# Mutations in a minibinder against Sfp

The target is the 4'-phosphopantetheinyl transferase Sfp from *Ruminococcus*.

Target sequence: MLYCKRIDDSHDRRAVQHSEGISLLINAVRSEYGIMITESDISYGKLGKPYLPEYPRIFFSIAHCSGLAACLVSDKVCGVDAEALRKVSAGAVKRVFSQAEEKLISSAPESDRDIIFITLWTLKEAYSKADGRGLAAMGEAHFSLNGDNIISDTALYFRRFFLDGYVISVCCSENTDIRLKIV

Starting binder: SEEAKELRKLRKRALKLVKKVRKKTKDPETKAFLDNIAEALEWLLKNGVGGDLDFPLPDPENFDLFIAFQYAMYQGPDAYKAFEKALKKLAKQ

A model of the two together, with the target as the first chain:
């Protein structure tokens, strides 16, 4: 279940994003599992990935971007990333994008290139968060987009959501119906 | 621990360099990006952890620095040398 909340991070952005992400996780775990957790229940792995050591079957991923917090909770390994829509240039993407992914962007109508770029980026970030190896994992995941269908060379299942002004990409180790809930 | 002391020292040094480069930077998008990095470093110095840190996707000219900083955040002390090298390269542009 994917939970999203619009946030006011115009001041103390890091602290606001952190506290809103944690609050969203606490609410999501209570809603989906009937469990009350606090921030002290959260531990961090060596690469910074958060987890719940007392509830190892509850998987989650947290994402923030300007004005938005997102939290995905699942009984399976999962990841989420979110980005605000904006104009982007594809000039420096060769480090993480395959030749086919670059062609997917360049062959699209100019009006669609920003959305395709941000979609591919958030998919790779969602994969990286689920995998937990950071930037090395981003270079391993490659995607093809056919309308709303997302095809990958990974063992994970992906879905993309559009929220007014945002792209939100999720992945899970099982093909489950991930639903968006706006808090 | 001695590893935690070294990481804190490296983060302080990186923060000073980010602020120095930020003062010389005229491009508003690059300034905003450097401010985001400075905020993240200040957070890490205060709290010691940053596993849920996200950043807005930067403009292409700042993408190499963004990747280098992601490595420094998640891969540990050796990555800060690469980050500072990328930061000094940006300052020469």
């Amino acid at each position: 279940m994917l939970y999203c909340k619009r946030i006011d991070d115009s001041h103390d952005r890091r602290a606001v994003q952190h506290s809103e992400g944690i609050s969203l996780l606490i609410n999501a775990v209570r809603s989906e599992y009937g469990i009350m957790i606090t921030e002290s229940d959260i531990s961090y792995g060596k690469l910074g990935k958060p987890y719940l050591p007392e509830y190892p079957r509850i998987f989650f991923s947290i994402a923030h971007c300007s004005g938005l917090a997102a939290c995905l909770v699942s009984d399976k390994v999962c990841g989420v990333d979110a980005e605000a829509l904006r104009k982007v240039s594809a000039g420096a993407v060769k480090r993480v994008f395959s030749q086919a992914e670059e062609k997917l962007i360049s062959s699209a109508p100019e009006s669609d290139r920003d959305i395709i770029f941000i979609t591919l980026w958030t998919l790779k970030e969602a994969y990286s968060k689920a995998d937990g190896r950071g930037l090395a994992a981003m270079g391993e995941a490659h995607f093809s987009l056919n309308g709303d269908n997302i095809i990958s060379d990974t063992a994970l299942y992906f879905r993309r959501f559009f929220l007014d002004g945002y792209v939100i990409s999720v992945c899970c180790s099982e093909n489950t119906d991930i639903r968006l809930k706006i808090v | 621990s001695e590893e935690a002391k070294e990481l804190r020292k490296l983060r302080k040094r990186a923060l000073k360099l980010v602020k120095k480069v930020r003062k010389k930077t005229k491009d508003p998008e690059t300034k905003a990006f450097l401010d985001n990095i400075a905020e993240a470093l200040e957070w890490l110095l205060k709290n010691g952890v940053g596993g849920d840190l996200d950043f807005p996707l930067p403009d292409p000219e700042n993408f190499d620095l963004f990747i280098a900083f992601q490595y420094a955040m998640y891969q540990g002390p050796d990555a800060y040398k690469a980050f500072e090298k990328a930061l000094k390269k940006l300052a020469k542009q």

All structures and changes in binding come from a computational model, not from measurement.

## P58Y and Y74W

The first candidate changes the binder's P to Y at position 58 and Y to W at position 74. Loop residue P58 grazes target R86, and Y74, on helix 3, grazes target L47. Per the model, the pair probably impairs recognition, so the starting binder remains the working design. No reliable pose emerges to explain why.

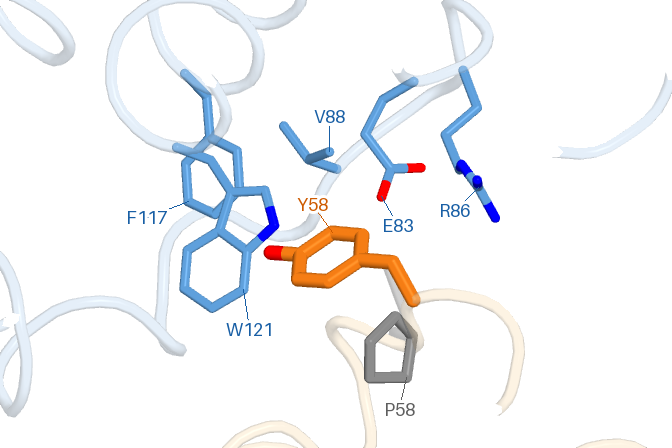
Binder mutation P58Y, with the old side chain gray, the new one orange, and target residues including R86 and W121 blue. Only one of the repeated predictions is pictured each time, with dashes for its possible hydrogen bonds; a bond that most other predictions lack is treated as absent in the text.

## D52M, P56R and P60H

Three loop residues change: D to M at position 52, P to R at 56 and P to H at 60. D52 hydrogen-bonds to target H18 and H64, P56 skims target R13 and E83, and P60 rests on target S89 and G91. Put simply, this binder is predicted to stick less tightly, and it is dropped. Its placement is uncertain; lost hydrogen bonds or a floppier loop could be responsible.

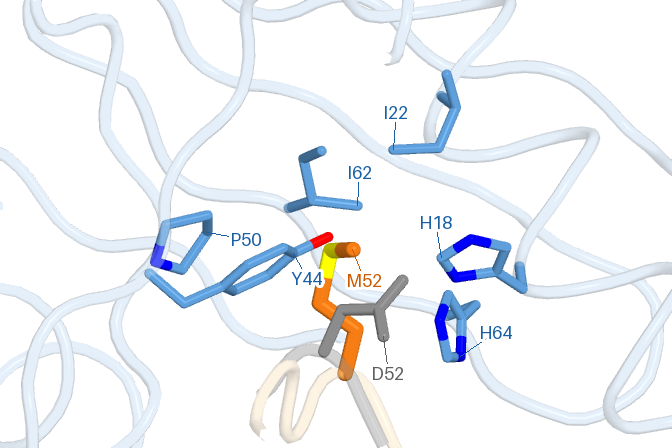
Binder mutation D52M with target H18, Y44 and H64.

## D54G, P58H and F63M

This candidate changes D to G at position 54, P to H at 58 and F to M at 63. Loop residue D54 hydrogen-bonds to target R14 and H64 and forms a salt bridge with target K129. P58 brushes target R86, and F63, on helix 3, lies against target W121. For this variant, the modelled interface binds far worse, and the working design stands. No dependable pose results, and the loss of D54's polar network is a plausible cause.

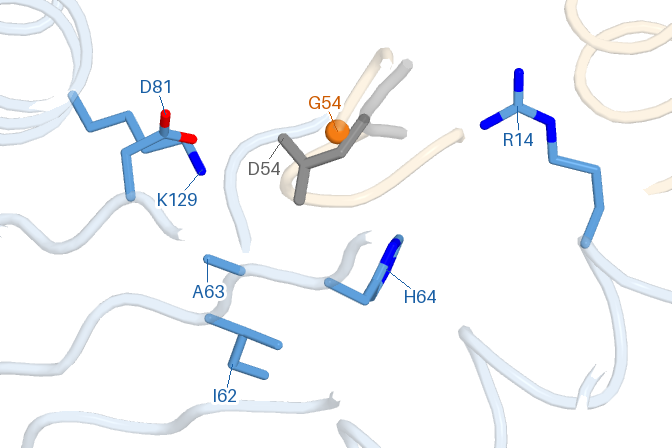
Binder mutation D54G with target R14, H64 and K129.

## F55L, F66Y and I67F

The mutations are F to L at position 55, F to Y at 66 and I to F at 67. Loop residue F55 grazes target R14 and E83. On helix 3, F66 and I67 meet target W121, with I67 also reaching target L135. Per the model, the combination probably enhances recognition, and it becomes the working design.

Y66 keeps its ring contact and adds a hydrogen bond to target E125, while F67 extends to target V96. L55 stays peripheral, and binder Y74 settles against target L47. The added hydroxyl and broader nonpolar packing may both contribute.

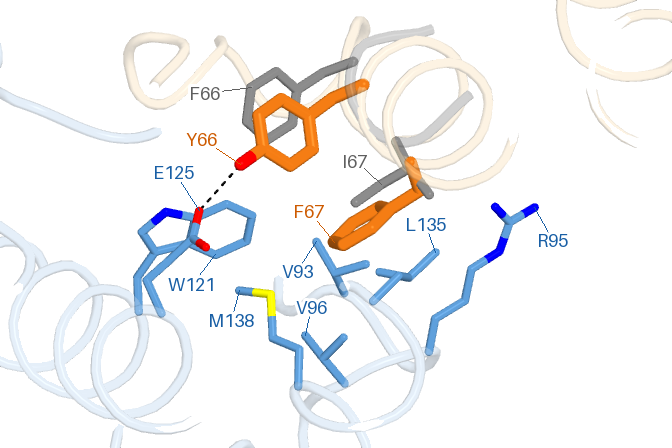
Binder mutations I67F and F66Y with target V96, W121, E125 and L135.

## L57P and Y74Q

Next come L to P at position 57 and Y to Q at 74. Loop residue L57 contacts target F117 and W121, its backbone hydrogen-bonding to target E83 and R86; Y74 leans on target L47. Put simply, the pair is expected to make the binder stick more tightly, and both are kept.

P57 fits against target E83, F117 and W121 and retains the bond to R86. Q74 makes only glancing contacts, and some interactions disappear, including binder D59's salt bridge to target R86. Proline may compensate by holding the loop in its bound shape, although its effect is not isolated.

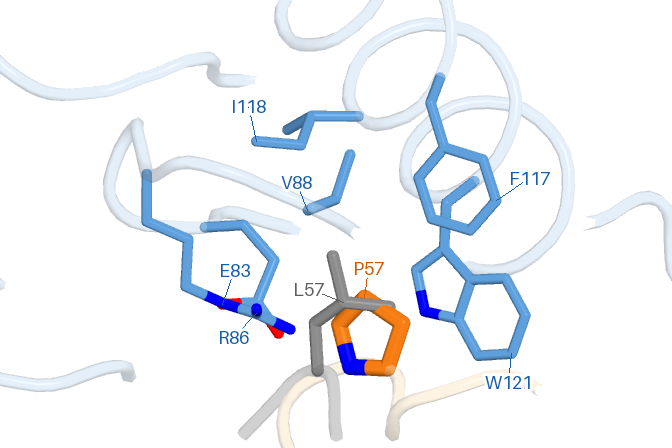
Binder mutation L57P with target E83, R86, F117 and W121.

## W43Y and L55S

This candidate changes W to Y at position 43 and L to S at 55. W43, on helix 2, covers target R14, A15 and H18, while L55 skims target R14 and E83. For this variant, the predicted interface binds worse, and neither mutation is retained.

Y43 no longer reaches target H18. S55 hydrogen-bonds to target E83, but neighbouring binder D54 loses backbone-mediated bonds to target R14 and H64. The smaller ring and disturbed loop may outweigh the bonds gained.

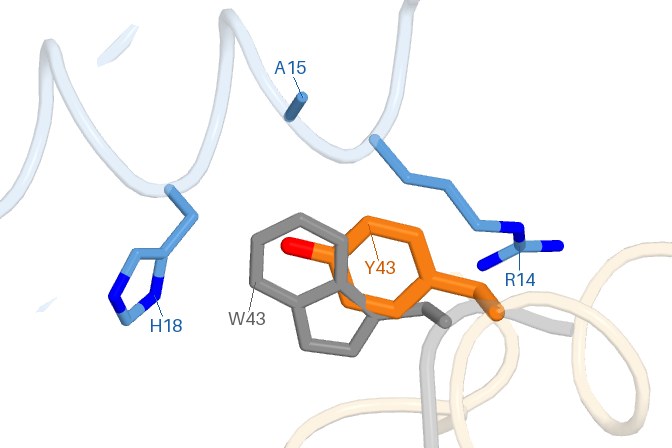
Binder mutation W43Y with target R14, A15 and H18.

## D54E and P57W

The loop receives D to E at position 54 and P to W at 57. D54 engages target R14, H64 and K129, and P57 meets target E83, R86, F117 and W121. Per the model, the pair probably impairs recognition severely, and it is discarded. No trustworthy pose is found. Glutamate may be too long despite its conserved charge, or tryptophan may crowd the proline's site.

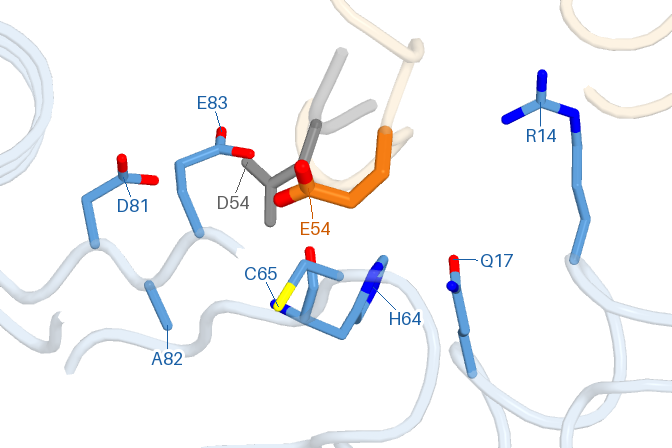
Binder mutation D54E with target R14, H64 and D81.

## F63I and Q74V

Helix 3 receives F to I at position 63 and Q to V at 74. F63 contacts target V93, while Q74 brushes target L47 and R133 through L135. Put simply, the binder is predicted to stick about as before, and the working design is unchanged. I63 meets target V93, R95 and W121, and V74 meets target L47, suggesting that these sites tolerate other nonpolar shapes.

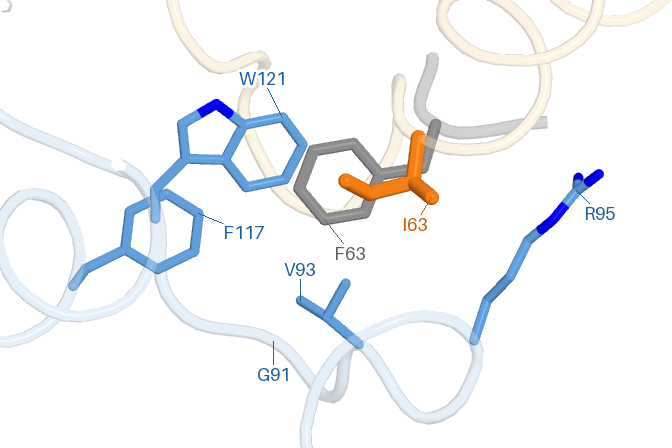
Binder mutation F63I with target V93, R95 and W121.

## P56N, Q74V and Q75Y

The mutations are P to N at position 56, Q to V at 74 and Q to Y at 75. The old contacts are light: P56 with target E83 and R86, and both helix 3 glutamines around target L47. For this variant, the computed interface binds far worse, and it is set aside.

V74 again rests on target L47, while N56 and Y75 remain marginal, so the contacts do not explain the drop. Because V74 was tolerated in the previous candidate, suspicion falls on the other mutations.

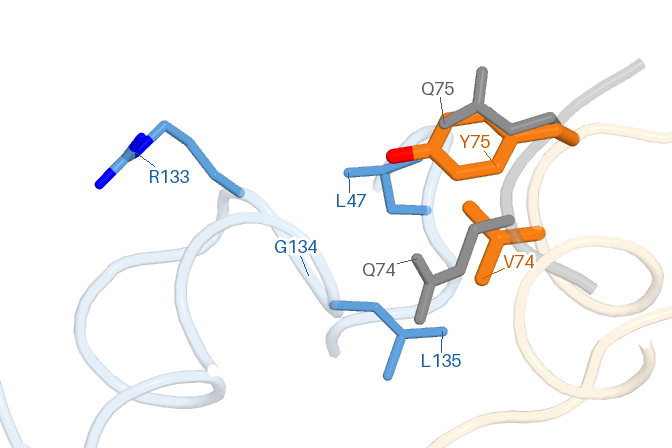
Binder mutations Q74V and Q75Y with target L47, R133 and L135.

## E39R and L55I

This candidate changes E to R at position 39 and L to I at 55. E39, on helix 2, forms a salt bridge with target R13; L55 grazes target R14 and E83. Per the model, the pair probably impairs recognition, and it is not adopted. R39 only brushes target R14, I55 stays peripheral, and binder N36 loses its bond to target R13. A positive charge likely suits this arginine-rich patch poorly.

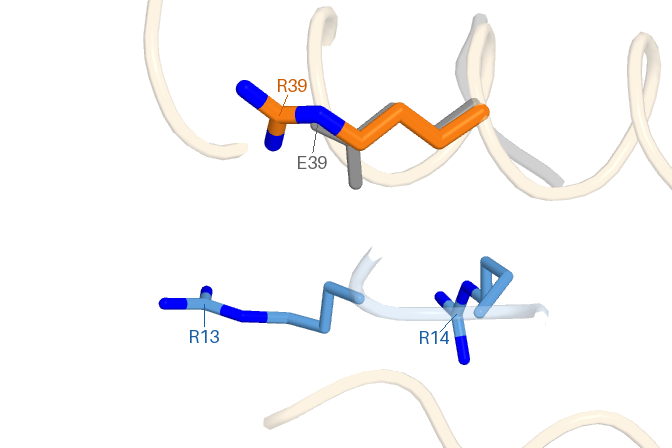
Binder mutation E39R with target R13 and R14.

## N36H and V49K

Here the changes are N to H at position 36 and V to K at 49. N36, on helix 2, hydrogen-bonds to target R13, and loop residue V49 touches target Y44. Put simply, the pair is predicted to make the binder stick more tightly, and both carry forward.

H36 keeps the hydrogen bond and also lies against target R13, whereas K49 has no lasting partner. Binder D59 regains its salt bridge to target R86, and binder P58 and F63 gain packing on target W121 and F117, respectively. The benefit may therefore be partly indirect.

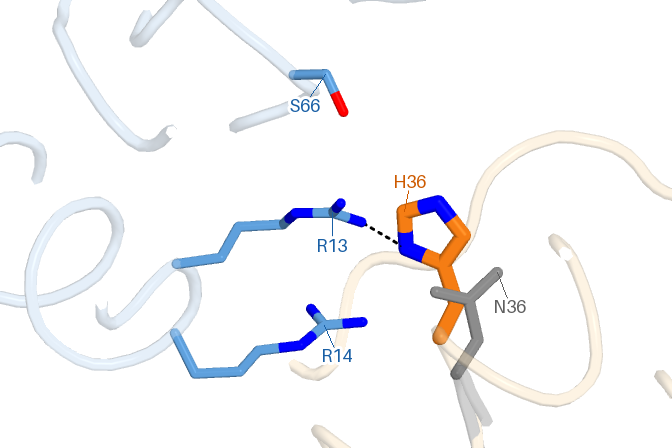
Binder mutation N36H with target R13, R14 and S66.

## L55R and F67I

The mutations are L to R at position 55 and F to I at 67. L55 skims target R14 and E83, while F67 nestles among target R95, V96, L135 and M138. For this variant, the modelled interface binds far worse, and the working design stands. The pose is unresolved. Isoleucine likely gives up packing, but the starting binder accommodates it, so repulsion between R55 and target R14 may also matter.

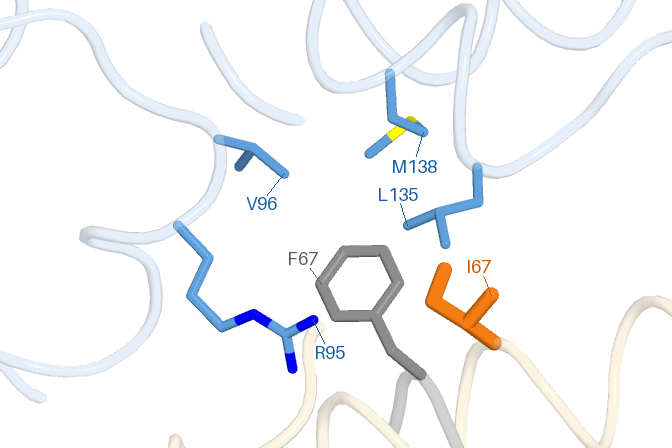
Binder mutation F67I with target R95, V96, L135 and M138.

## Q70K and Y71A

Helix 3 receives Q to K at position 70 and Y to A at 71, where both old residues lean on target L135. Per the model, the pair probably enhances recognition, and it joins the working design. K70 maintains that contact, while A71 scarcely reaches it. The contacts offer no clear reason for the gain.

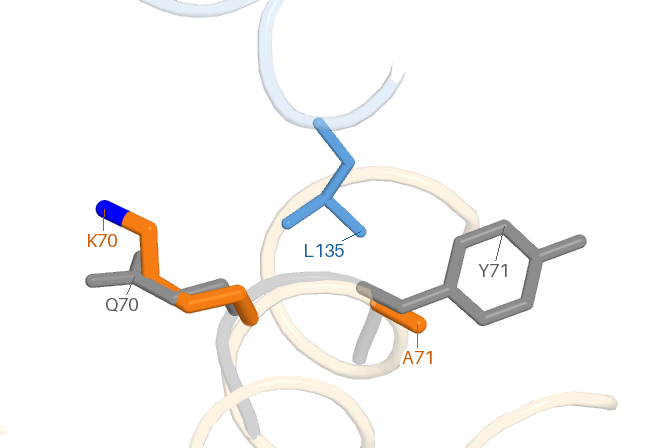
Binder mutations Q70K and Y71A with target L135.

## L10A and E39D

This candidate changes L to A at position 10 and E to D at 39. L10, on helix 1, has no persistent target contact; E39 pairs with target R13. Put simply, the binder is expected to stick much as before, and neither mutation is kept. A10 remains uninvolved and D39 preserves the salt bridge, suggesting that charge matters more than length there.

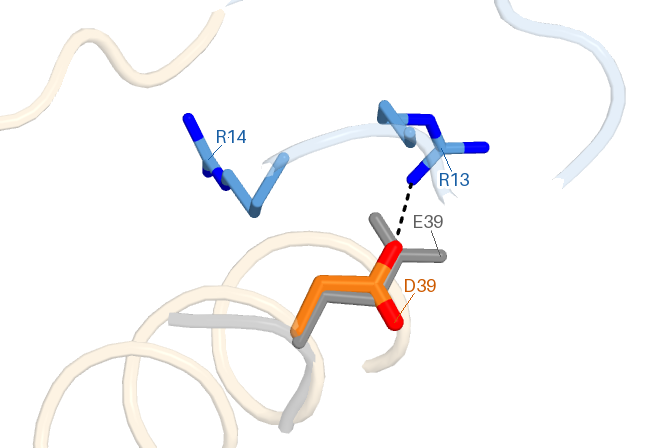
Binder mutation E39D with target R13 and R14.

## E39Y and Q74H

The mutations are E to Y at position 39 and Q to H at 74. E39 pairs with target R13, and Q74 now hydrogen-bonds to the backbone of target L135. For this variant, the predicted interface binds far worse, and it is rejected.

Y39 lies against target R14, and H74 bonds to the backbone of target L47. Binder E29, W43 and D54 lose interactions with target R86, R14 and H64, respectively. These losses, with the missing salt bridge at position 39, probably outweigh the new contacts.

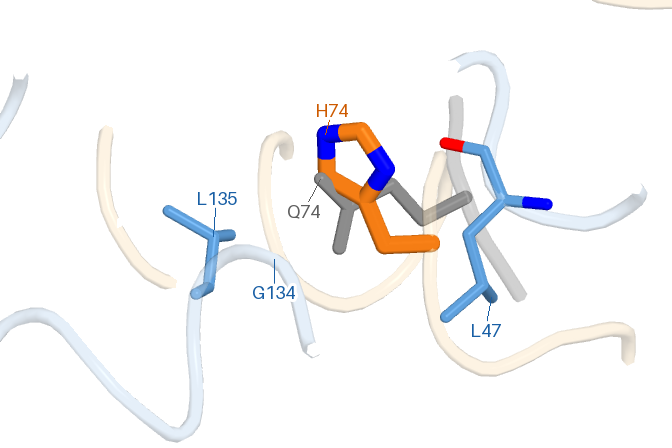
Binder mutation Q74H with target L47, G134 and L135.

## The final design and what the target favors

The best design is the one completed by K70 and A71, which also carries H36, K49, L55, P57, Y66, F67 and Q74. It is predicted to bind far better than the start, with a confidently modelled interface.

Final sequence: SEEAKELRKLRKRALKLVKKVRKKTKDPETKAFLDHIAEALEWLLKNGKGGDLDLPPPDPENFDLYFAFKAAMQQGPDAYKAFEKALKKLAKQ

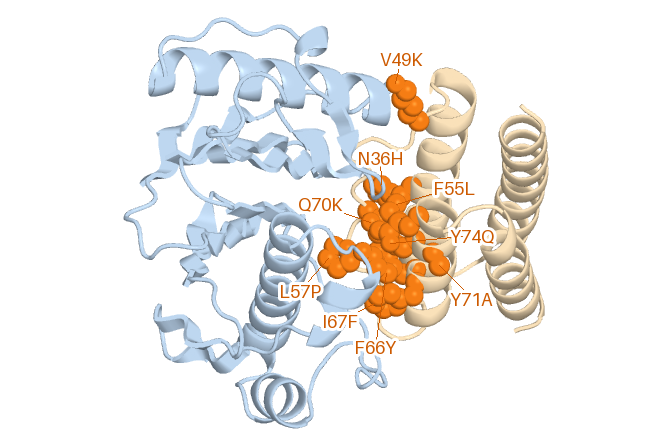
The final complex, with the target pale blue, the binder pale orange, and side chains that differ from the start as orange spheres.

Because mutations come in groups, preferences at single positions are inferences. The predictions favor acidic binder residues facing the target's basic ones: E or D at 39 for R13, D54 for K129, E29 and D59 for R86, and D64 for R95. They also favor binder W43 against target R14 and H18, and a proline-rich loop that sets P57 and P58 against target W121. On helix 3, they favor a nonpolar residue at 63, Y66 to reach target W121 and E125, and F67 among target V96, L135 and M138.

The changes to avoid are those seen in candidates predicted to bind worse: removing or lengthening the side chain of D54, losing the acid at 39, shrinking W43, placing serine or arginine at 55, and replacing the loop's prolines.